# Nanobody design against endoribonuclease YbeY

Target, endoribonuclease YbeY from Enterobacterales: MNQVILNLQVACDSLCGLPHKLTFIRWLKIILYSYHNRKTEITIRLVDENESCALNTQYRNKNYPTNILSFPFTPPTNIKTPLLGDLVICRQIVENEAHKQKKNLELHWAHIVTHGVLHLLGYNHLSNKETKNMNMMEQKIINKLGYHNTNYKKSK

Starting nanobody, numbered sequentially along the chain: QVQLVESGGGSVQAGGSLRLSCAASGSTSSIKQYGWFRQAPGKEREGVAALYALFGRTYYANSVKGRFTVSLDNAKNTVYLQMNSLKPEDTALYYCAASGAASGDYSDPEGYSYWGQGTQVTVSA

A model of the two together, with the target as the first chain:
């Protein structure tokens, strides 16, 4: 049985409306089902816009907040660790995207987490082929999470 | 561009201690991880310790766990490897390495794009 170790850090000013730790763990177990037969560790840090912008500036030279930053860890040869890497997610951007696109908020969180974990696993979208491959994998995982054919309801 | 310069190597008797330094210069703010590697004569280079700069986590090869400690001084952009209880088996050329996050790509198989020239550690029985 694959064990997922989630280190959840909540650095947001408000805790209201964030997914619970157990919800993140459920998502991670399904996302990682096919990739590891052993313990996997991920840190998810939930932040507000200022910290997202600071990290995006420092690591990507972009002076604006973003929905997720993915920081894969590659251990040196001969060092064994369950750490896959870290995800830093800006709650305001996720919530605003779901609202603007009339998407179910929980589904959008799950999609953002799936996207981030695929980056930790080495997927990217630097070419058209890589983008198509990553998008197909994201959709497959979202279907496994039980969000298949879920259309976002139009909100009033 | 990042440059790494190691120092602090030398000769020591078994049971002794050394502290290696790795001074980083250039575009250091985007470095996400540092690693220490070593290569003994006739052997392949192996990982010794790693520091993941985001959140400051450290990792060690089993052969050095409990004896070596890696740390980072952000103000000086310097990574240290404190080596205690040294053994003759620790004799090697020690390298500092870093992985920048400028693109986020995994093009380097070990994930390290910048390497120092190495510093020699010799441990006599």
């Amino acid at each position: 049985m694959n064990q997922v170790i989630l280190n959840l850090q909540v650095a947001c000013d408000s805790l209201c409306g964030l997914p619970h730790k157990l919800t993140f763990i459920r998502w991670l177990k399904i996302i990682l089902y096919s990739y590891h037969n052993r313990k996997t560790e991920i840190t998810i840090r939930l932040v507000d816009e200022n910290e997202s912008c600071a990290l995006n500036t420092q690591y990507r030279n972009k002076n604006y907040p973003t929905n997720i930053l993915s920081f894969p860890f590659t251990p040196p040869t001969n060092i064994k660790t369950p750490l896959l890497g870290d995800l830093v997610i800006c709650r305001q951007i996720v919530e605003n995207e779901a609202h603007k696109q009339k998407k179910n908020l929980e589904l959008h969180w799950a999609h953002i987490v799936t996207h981030g974990v695929l980056h930790l696993l080495g997927y990217n979208h630097l070419s058209n082929k890589e983008t198509k491959n990553m998008n197909m994998m994201e959709q497959k995982i979202i279907n496994k999470l039980g969000y298949h054919n879920t259309n976002y309801k139009k909100s009033k | 561009q990042v440059q790494l310069v190691e120092s602090g190597g030398g000769s020591v008797q078994a049971g002794g201690s050394l502290r290696l330094s790795c001074a980083a210069s250039g575009s250091t703010s985007s470095i996400k991880q540092y690693g220490w590697f070593r290569q003994a004569p006739g052997k392949e280079r192996e990982g010794v310790a790693a520091l993941y700069a985001l959140f400051g986590r450290t990792y060690y090869a089993n052969s050095v766990k409990g004896r070596f400690t890696v740390s980072l001084d952000n103000a000086k952009n310097t990574v240290y490897l404190q080596m205690n209880s040294l053994k003759p088996e620790d004799t090697a050329l020690y390298y500092c390495a870093a992985s920048g996050a400028a693109s986020g790509d995994y093009s380097d198989p070990e994930g390290y794009s910048y390497w120092g020239q190495g510093t020699q550690v010799t441990v006599s029985a």

All structures and binding changes described here came from computational prediction, not from experiment.

## CDR2 and the target's strands

Round 1 mutated the binder from Y to L at position 52, D to S at 105 and Y to L at 112. Y52, in CDR2, had hydrogen-bonded to the backbone of target F71 and packed against F73, L83 and D86. In CDR3, D105 had no lasting contact and Y112 rested on target P76. The set was predicted to improve binding and became the incumbent. L52 kept only F73, L112 let go of the target, and S105 formed a backbone hydrogen bond with target I68. That bond may have helped, but no mutation was tested alone.

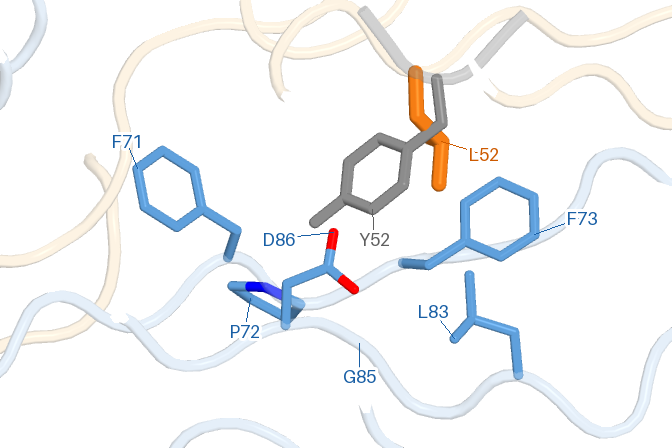
Y to L at position 52 near target F71, F73 and D86, with the old side chain gray, the new one orange and target residues blue. Each close-up shows one of several predicted models, with close polar atoms joined by dashes; a bond that most other predictions lack is treated as absent in the text.

Round 2 tried L to W at position 54 and Y to H at 59, both in CDR2. L54 had touched target L55 and F71; the binder's Y59 had touched target F73, T81 and L83. Predicted binding was greatly impaired. W54 lay against target R45, F71, D86 and V88 and hydrogen-bonded to D86, while H59 kept its neighbors and added a hydrogen bond to T81. These contacts did not explain the loss, though tryptophan may have been too bulky.

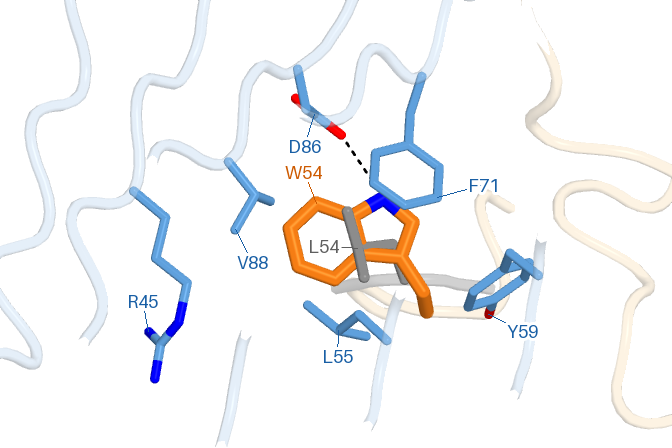
L to W at position 54, with target R45, F71, D86 and V88.

Round 3 combined F to Y at position 55, G to D at 104 and S to T at 107. F55 had covered target T43, R45 and D86. G104 had grazed target R60, I68 and L69, and S107 had grazed H119 and H125. The combination was predicted to impair binding. Y55 hydrogen-bonded to target R45 and E51 but left T43 and D86, and D104 and T107 found no stable partner. The new bonds perhaps failed to repay the lost packing.

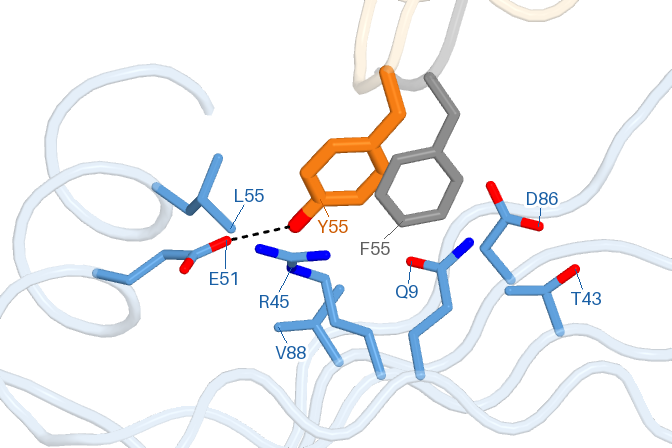
F to Y at position 55, with target T43, R45, E51 and D86.

In round 4, L to F at position 52 came with S to A at 105, replacing the residues that touched target F73 and the I68 backbone. Predicted binding hardly moved, and the incumbent stayed. F52 spread over target F71, P72, F73, L83 and D86, while A105 lost contact. Either the effects canceled or neither mattered much.

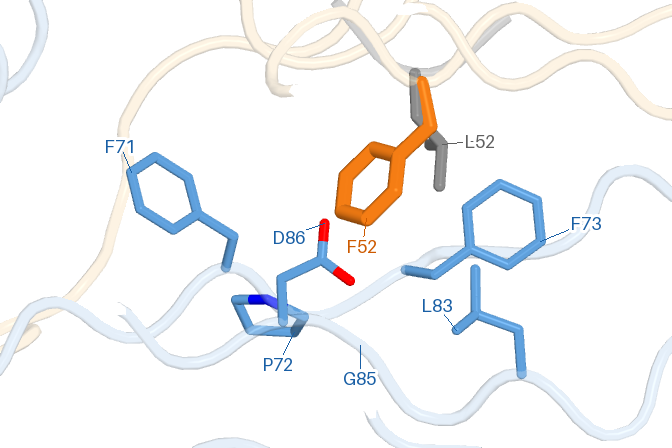
L to F at position 52, with target F71, F73, L83 and D86.

Round 5 changed R to Y at position 57 and S to Q at 105. R57 had made a hydrogen bond to target T43 and a salt bridge to D86, and S105 had bonded to I68. The model predicted essentially unchanged binding. Y57 kept the T43 bond and Q105 merely brushed target H125, so the salt bridge and the I68 bond both appeared dispensable.

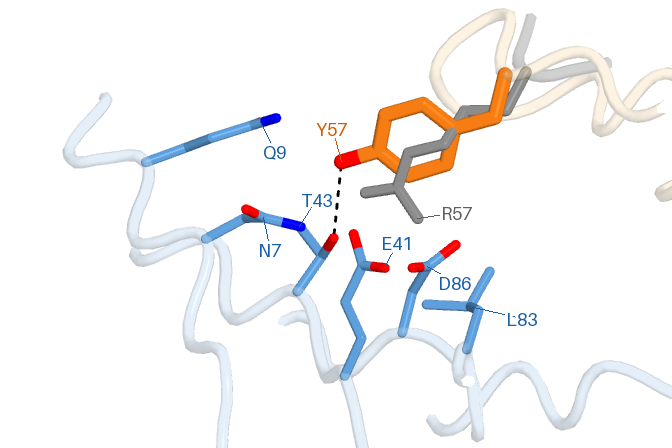
R to Y at position 57, with target T43 and D86.

Round 6 paired R to F at position 57, another partner for target T43 and D86, with G to T at 104, which had only skirted the target. This pair was predicted to impair binding. F57 made faint contact with T43 and D86, as did T104 with target P72. Phenylalanine lacks tyrosine's hydroxyl, so the lost T43 bond was a plausible cause, although T104 could have contributed.

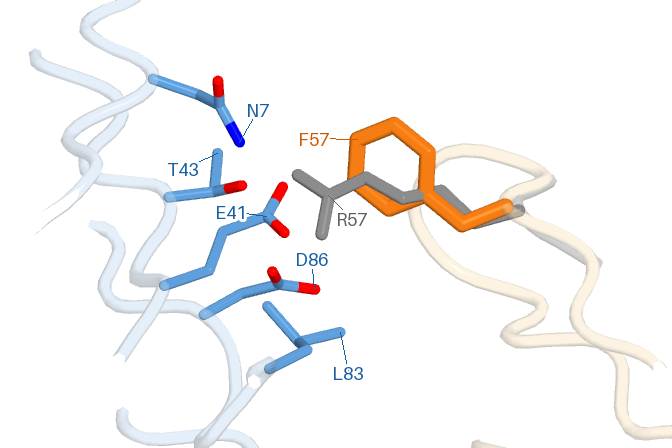
R to F at position 57, with target T43 and D86.

## The edges of the interface

Round 7 made S to A at position 30 in CDR1 and G to A at 104. S30 had lightly touched Q58 and Y59 on a target helix, and G104 had done likewise at R60, I68 and L69. No real change in binding was predicted. A30 kept its light contact and A104 had none that lasted, suggesting little was at stake.

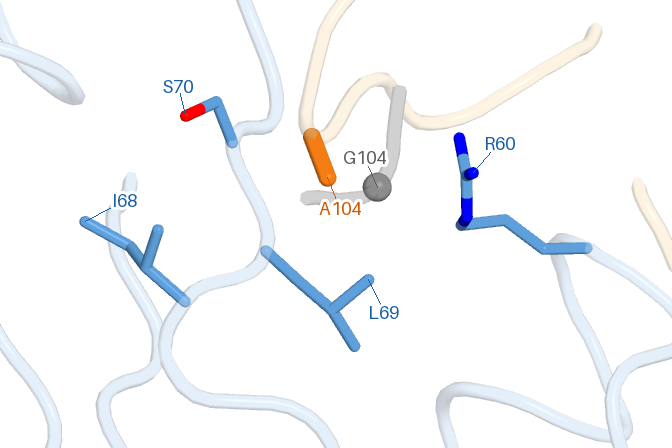
G to A at position 104, with target R60, I68 and L69.

Round 8 introduced S to W at position 103 and S to E at 107. S103 had shared a backbone hydrogen bond with target S70, and S107 had sat loosely by H119 and H125. Binding was predicted to stay about level. W103 kept the bond and packed against target P72, H119, N124, H125 and L126. E107 gained a salt bridge to R60 and a hydrogen bond to Y64. The cost of removing water from these groups may have offset the added contacts.

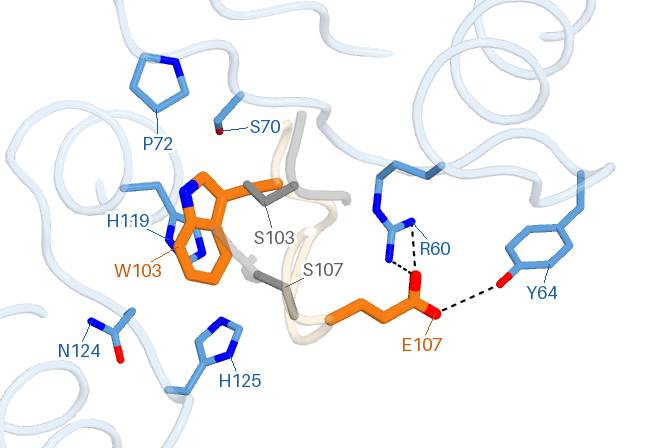
S to W at position 103 and S to E at 107, with target R60, Y64, S70 and H125.

Round 9 brought S to R at position 30, F to D at 55 and G to D at 104. Of the old residues, only F55 had packed firmly, on target T43, R45 and D86. The predicted effect on binding was negligible. R30 stayed marginal and D55 just reached target Q9, but D104 now formed a salt bridge with R60 and a backbone hydrogen bond to H119. This may have compensated for the missing ring; D104 had made no such contacts in round 3.

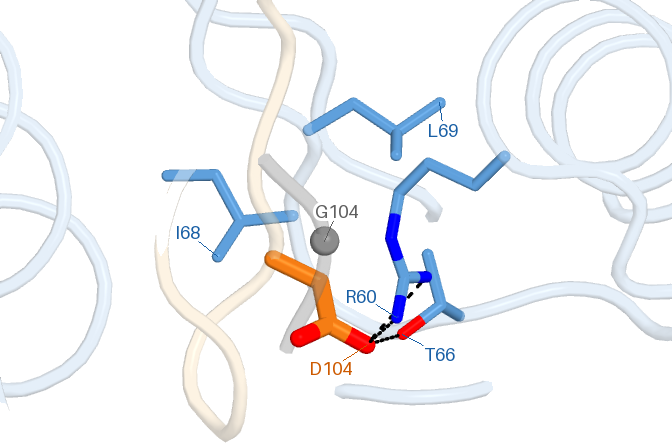
G to D at position 104, with target R60, I68 and L69.

Round 10 tested A to R at position 53 and G to Q at 111. A53 had grazed target Y59, and G111 had no persistent contact. Together they were predicted to improve binding, and both entered the incumbent. R53 only brushed target Q58 and Y59, and Q111 remained clear of the target, so direct contacts did not account for the gain.

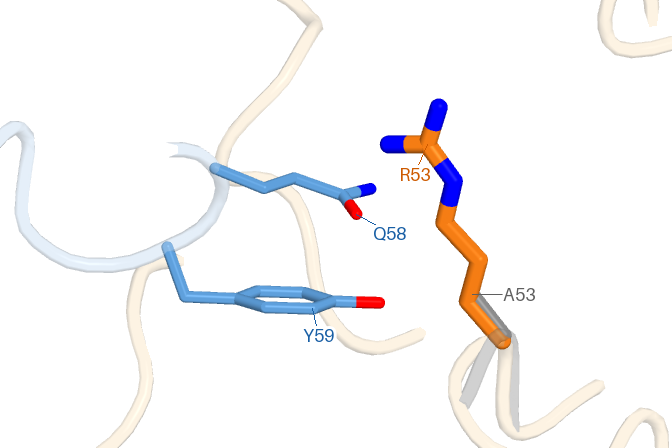
A to R at position 53, with target Q58 and Y59.

## The target's F73 loop and its surroundings

Round 11 changed Y to G at position 59 and Y to L at 106. The binder's Y59 had packed against target F73, T81 and L83, and Y106 against L126. The model predicted improved binding, and this design became the incumbent.

The binder settled into a shifted pose. G59 barely reached target F73 and I79, while L106 made a backbone hydrogen bond with T74 and packed against P75 and P76. Binder Q33 added a bond to T74, and K32 traded its bond to P72 for packing on target Y59. In the framework, E46 lost its bond to target N78, and G47 switched from T77 to N78. Removing the two rings may have let CDR3 settle along the loop, where leucine suits the nonpolar prolines.

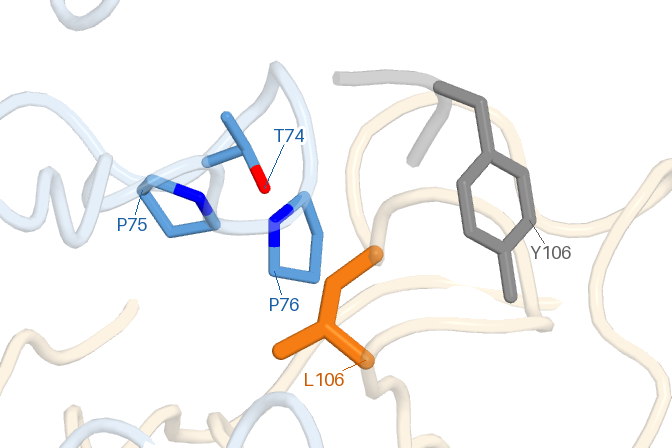
Y to L at position 106, with target T74, P75 and P76 and the old binder laid onto the new pose.

Round 12 tried L to R at position 52 and L to W at 106. L52 had rested on target F73 and G85, and L106 had held T74, P75 and P76. A large impairment of binding was predicted. R52 bonded to the target's F71 backbone and formed a salt bridge with D86, but W106 kept only P76. Binder Q33 lost F73 and the T74 backbone, and S29 lost its bond to Q58. The larger side chains probably disturbed the fit to the loop.

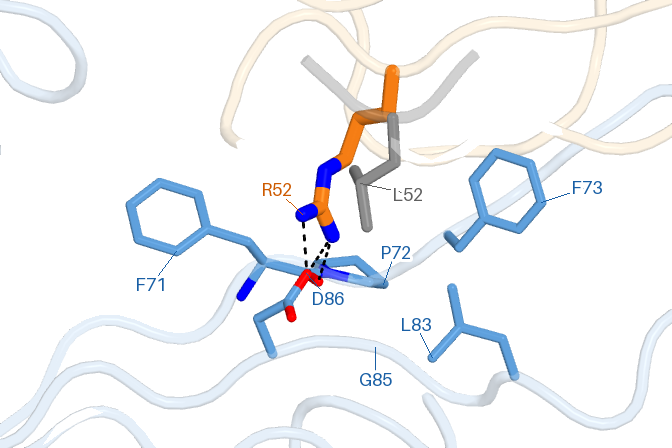
L to R at position 52, with target F71, F73 and D86.

Round 13 made F to G at position 55 and S to H at 107. F55 had covered target T43, R45 and D86, and S107 now shared a backbone hydrogen bond with T74. These mutations were predicted to impair binding. G55 scarcely touched D86. H107 kept the backbone bond and packed against target T74 and T77, but L106 lost its own bond to T74. Either the uncovered strands or the rearranged CDR3 could have been responsible.

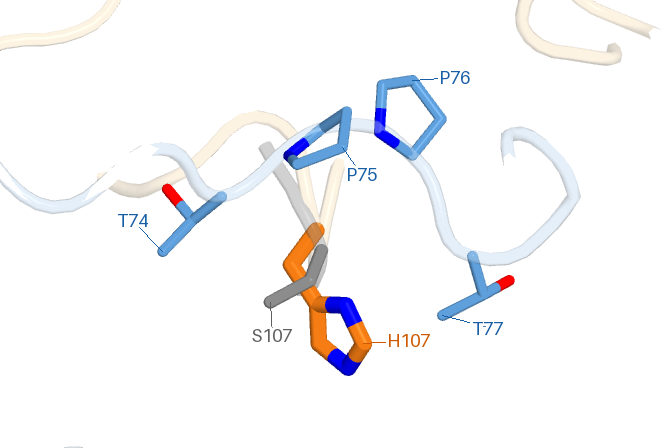
S to H at position 107, with target T74, P75, P76 and T77.

Round 14 combined S to E at position 29, S to T at 30 and L to I at 106. The S29 backbone had bonded to target Q58, S30 had grazed Q58 and Y59, and L106 had gripped T74 through P76. Binding was predicted to be impaired. The contacts at 29 and 30 persisted, but I106 only brushed T74, and S105 lost its packing and S107 its bond there. Isoleucine branches next to the backbone, which may have prevented CDR3 from lying along the loop.

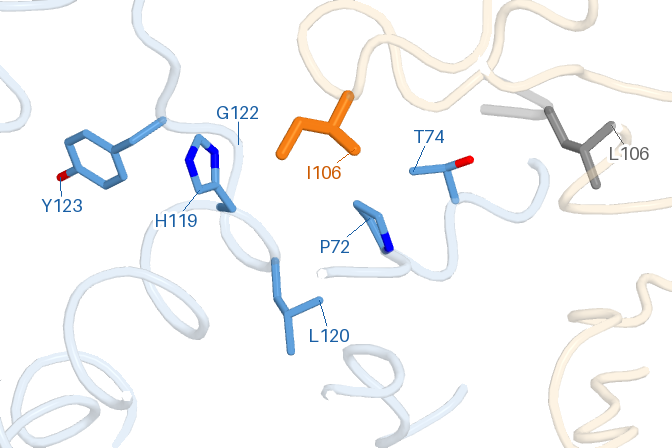
L to I at position 106, with target P72, T74 and H119 and the old binder laid onto the new pose.

In round 15, I to V at position 31 accompanied G to A at 59. I31 had lightly touched target Y59, and G59 had been just within reach of F73 and I79. Predicted binding remained much the same, leaving the incumbent in place. V31 behaved like I31, and A59 packed against target F73 and T81. There seemed to be room for a methyl group, but little reward.

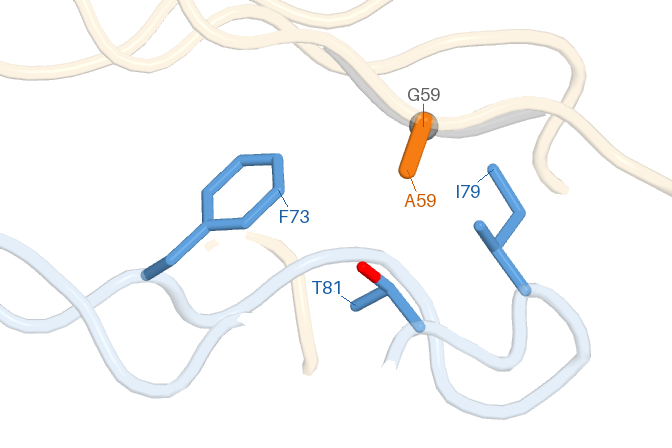
G to A at position 59, with target F73, I79 and T81.

Round 16 changed Q to A at position 33, G to R at 104 and L to W at 106. Q33 had packed against target F73 and bonded to both the backbone and side chain of T74. G104 had no regular partner, and L106 had held T74 through P76. The set was predicted to impair binding severely. A33 lost all contact, and S105 and S107 lost their hold on T74, although R104 and W106 bonded to it and W106 covered both prolines. Losing Q33 was a likely cause, but W106 had also featured in round 12's predicted loss.

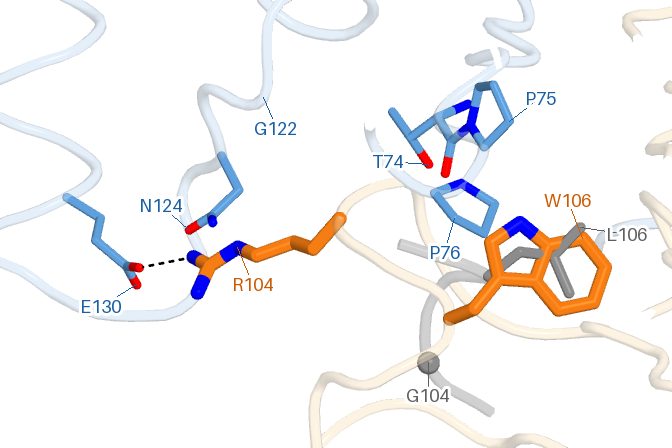
L to W at position 106 and G to R at 104, with target T74, P75 and P76.

Round 17 tested S to K at position 29, whose backbone had bonded to target Q58, and L to F at 54, which had rested on F71. The prediction was for impaired binding. K29 kept the bond, and F54 touched target R45, L55, F71, D86 and V88, while binder L52 lost its packing on G85 and S105 swapped packing on T74 for a hydrogen bond. As in round 2, a large ring at 54 may have fitted poorly despite reaching more of the target.

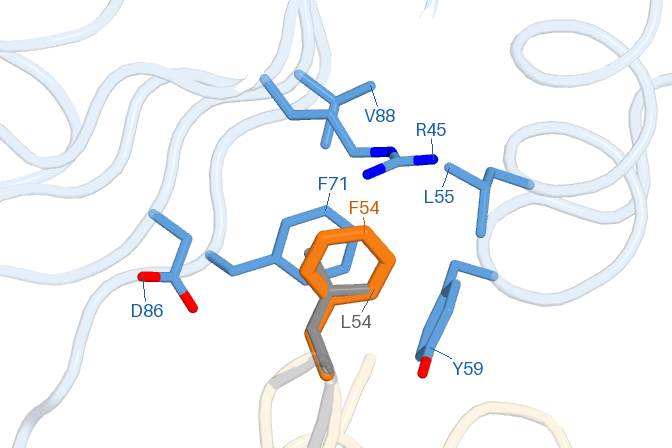
L to F at position 54, with target R45, F71, D86 and V88.

Round 18 combined L to V at position 52, G to A at 59 and S to G at 105. L52 had packed against target F73 and G85, G59 had grazed F73 and I79, and S105 had leaned on T74. Predicted binding was sharply impaired. V52 kept only F73, A59 packed as in round 15, and G105 barely met T74. Since A59 had been tolerated before, the shorter valine or the more flexible glycine was the likelier cause.

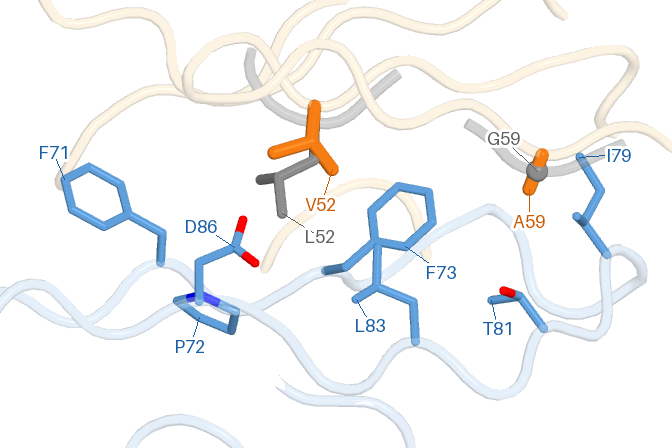
L to V at position 52 and G to A at 59, with target F71, F73 and T81.

## The interface as a whole

The best design was the incumbent from round 11, carrying L52, R53, G59, S105, L106, Q111 and L112. It was predicted to bind far better than the starting nanobody, and its interface was modelled with confidence.

Final sequence: QVQLVESGGGSVQAGGSLRLSCAASGSTSSIKQYGWFRQAPGKEREGVAALLRLFGRTGYANSVKGRFTVSLDNAKNTVYLQMNSLKPEDTALYYCAASGAASGSLSDPEQLSYWGQGTQVTVSA

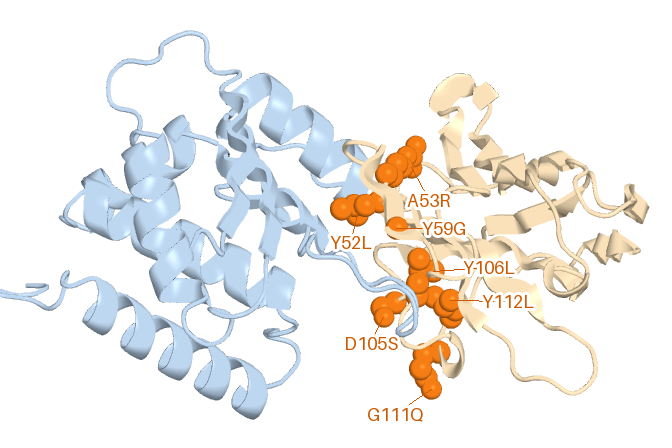
The final complex, with the target pale blue, the binder pale orange and side chains that differ from the start as orange spheres.

The predictions favored a binder that followed the target's loop from F73 to N78. Binder Q33 supplied hydrogen bonds to T74, as did the backbones of L106 and S107, with a small serine alongside at 105. Nonpolar F37, A50 and L106 covered the target's prolines, and leucine at 106 fared better than isoleucine or tryptophan. Next to target F73, the model favored leucine at 52, with phenylalanine tolerated in the earlier pose, and glycine or alanine at 59.

On the target's strands, the predictions favored leucine at 54 against F71 and a side chain at 57 able to hydrogen-bond to T43. Phenylalanine at 55 was a reasonable choice, though one design did as well without it.

The disfavored designs carried large rings at 54, arginine or valine at 52, alanine at 33, or mutations that loosened CDR3 from T74. Because mutations came in groups, these individual preferences remained inferences. Added contacts and salt bridges were not enough by themselves to improve predicted binding.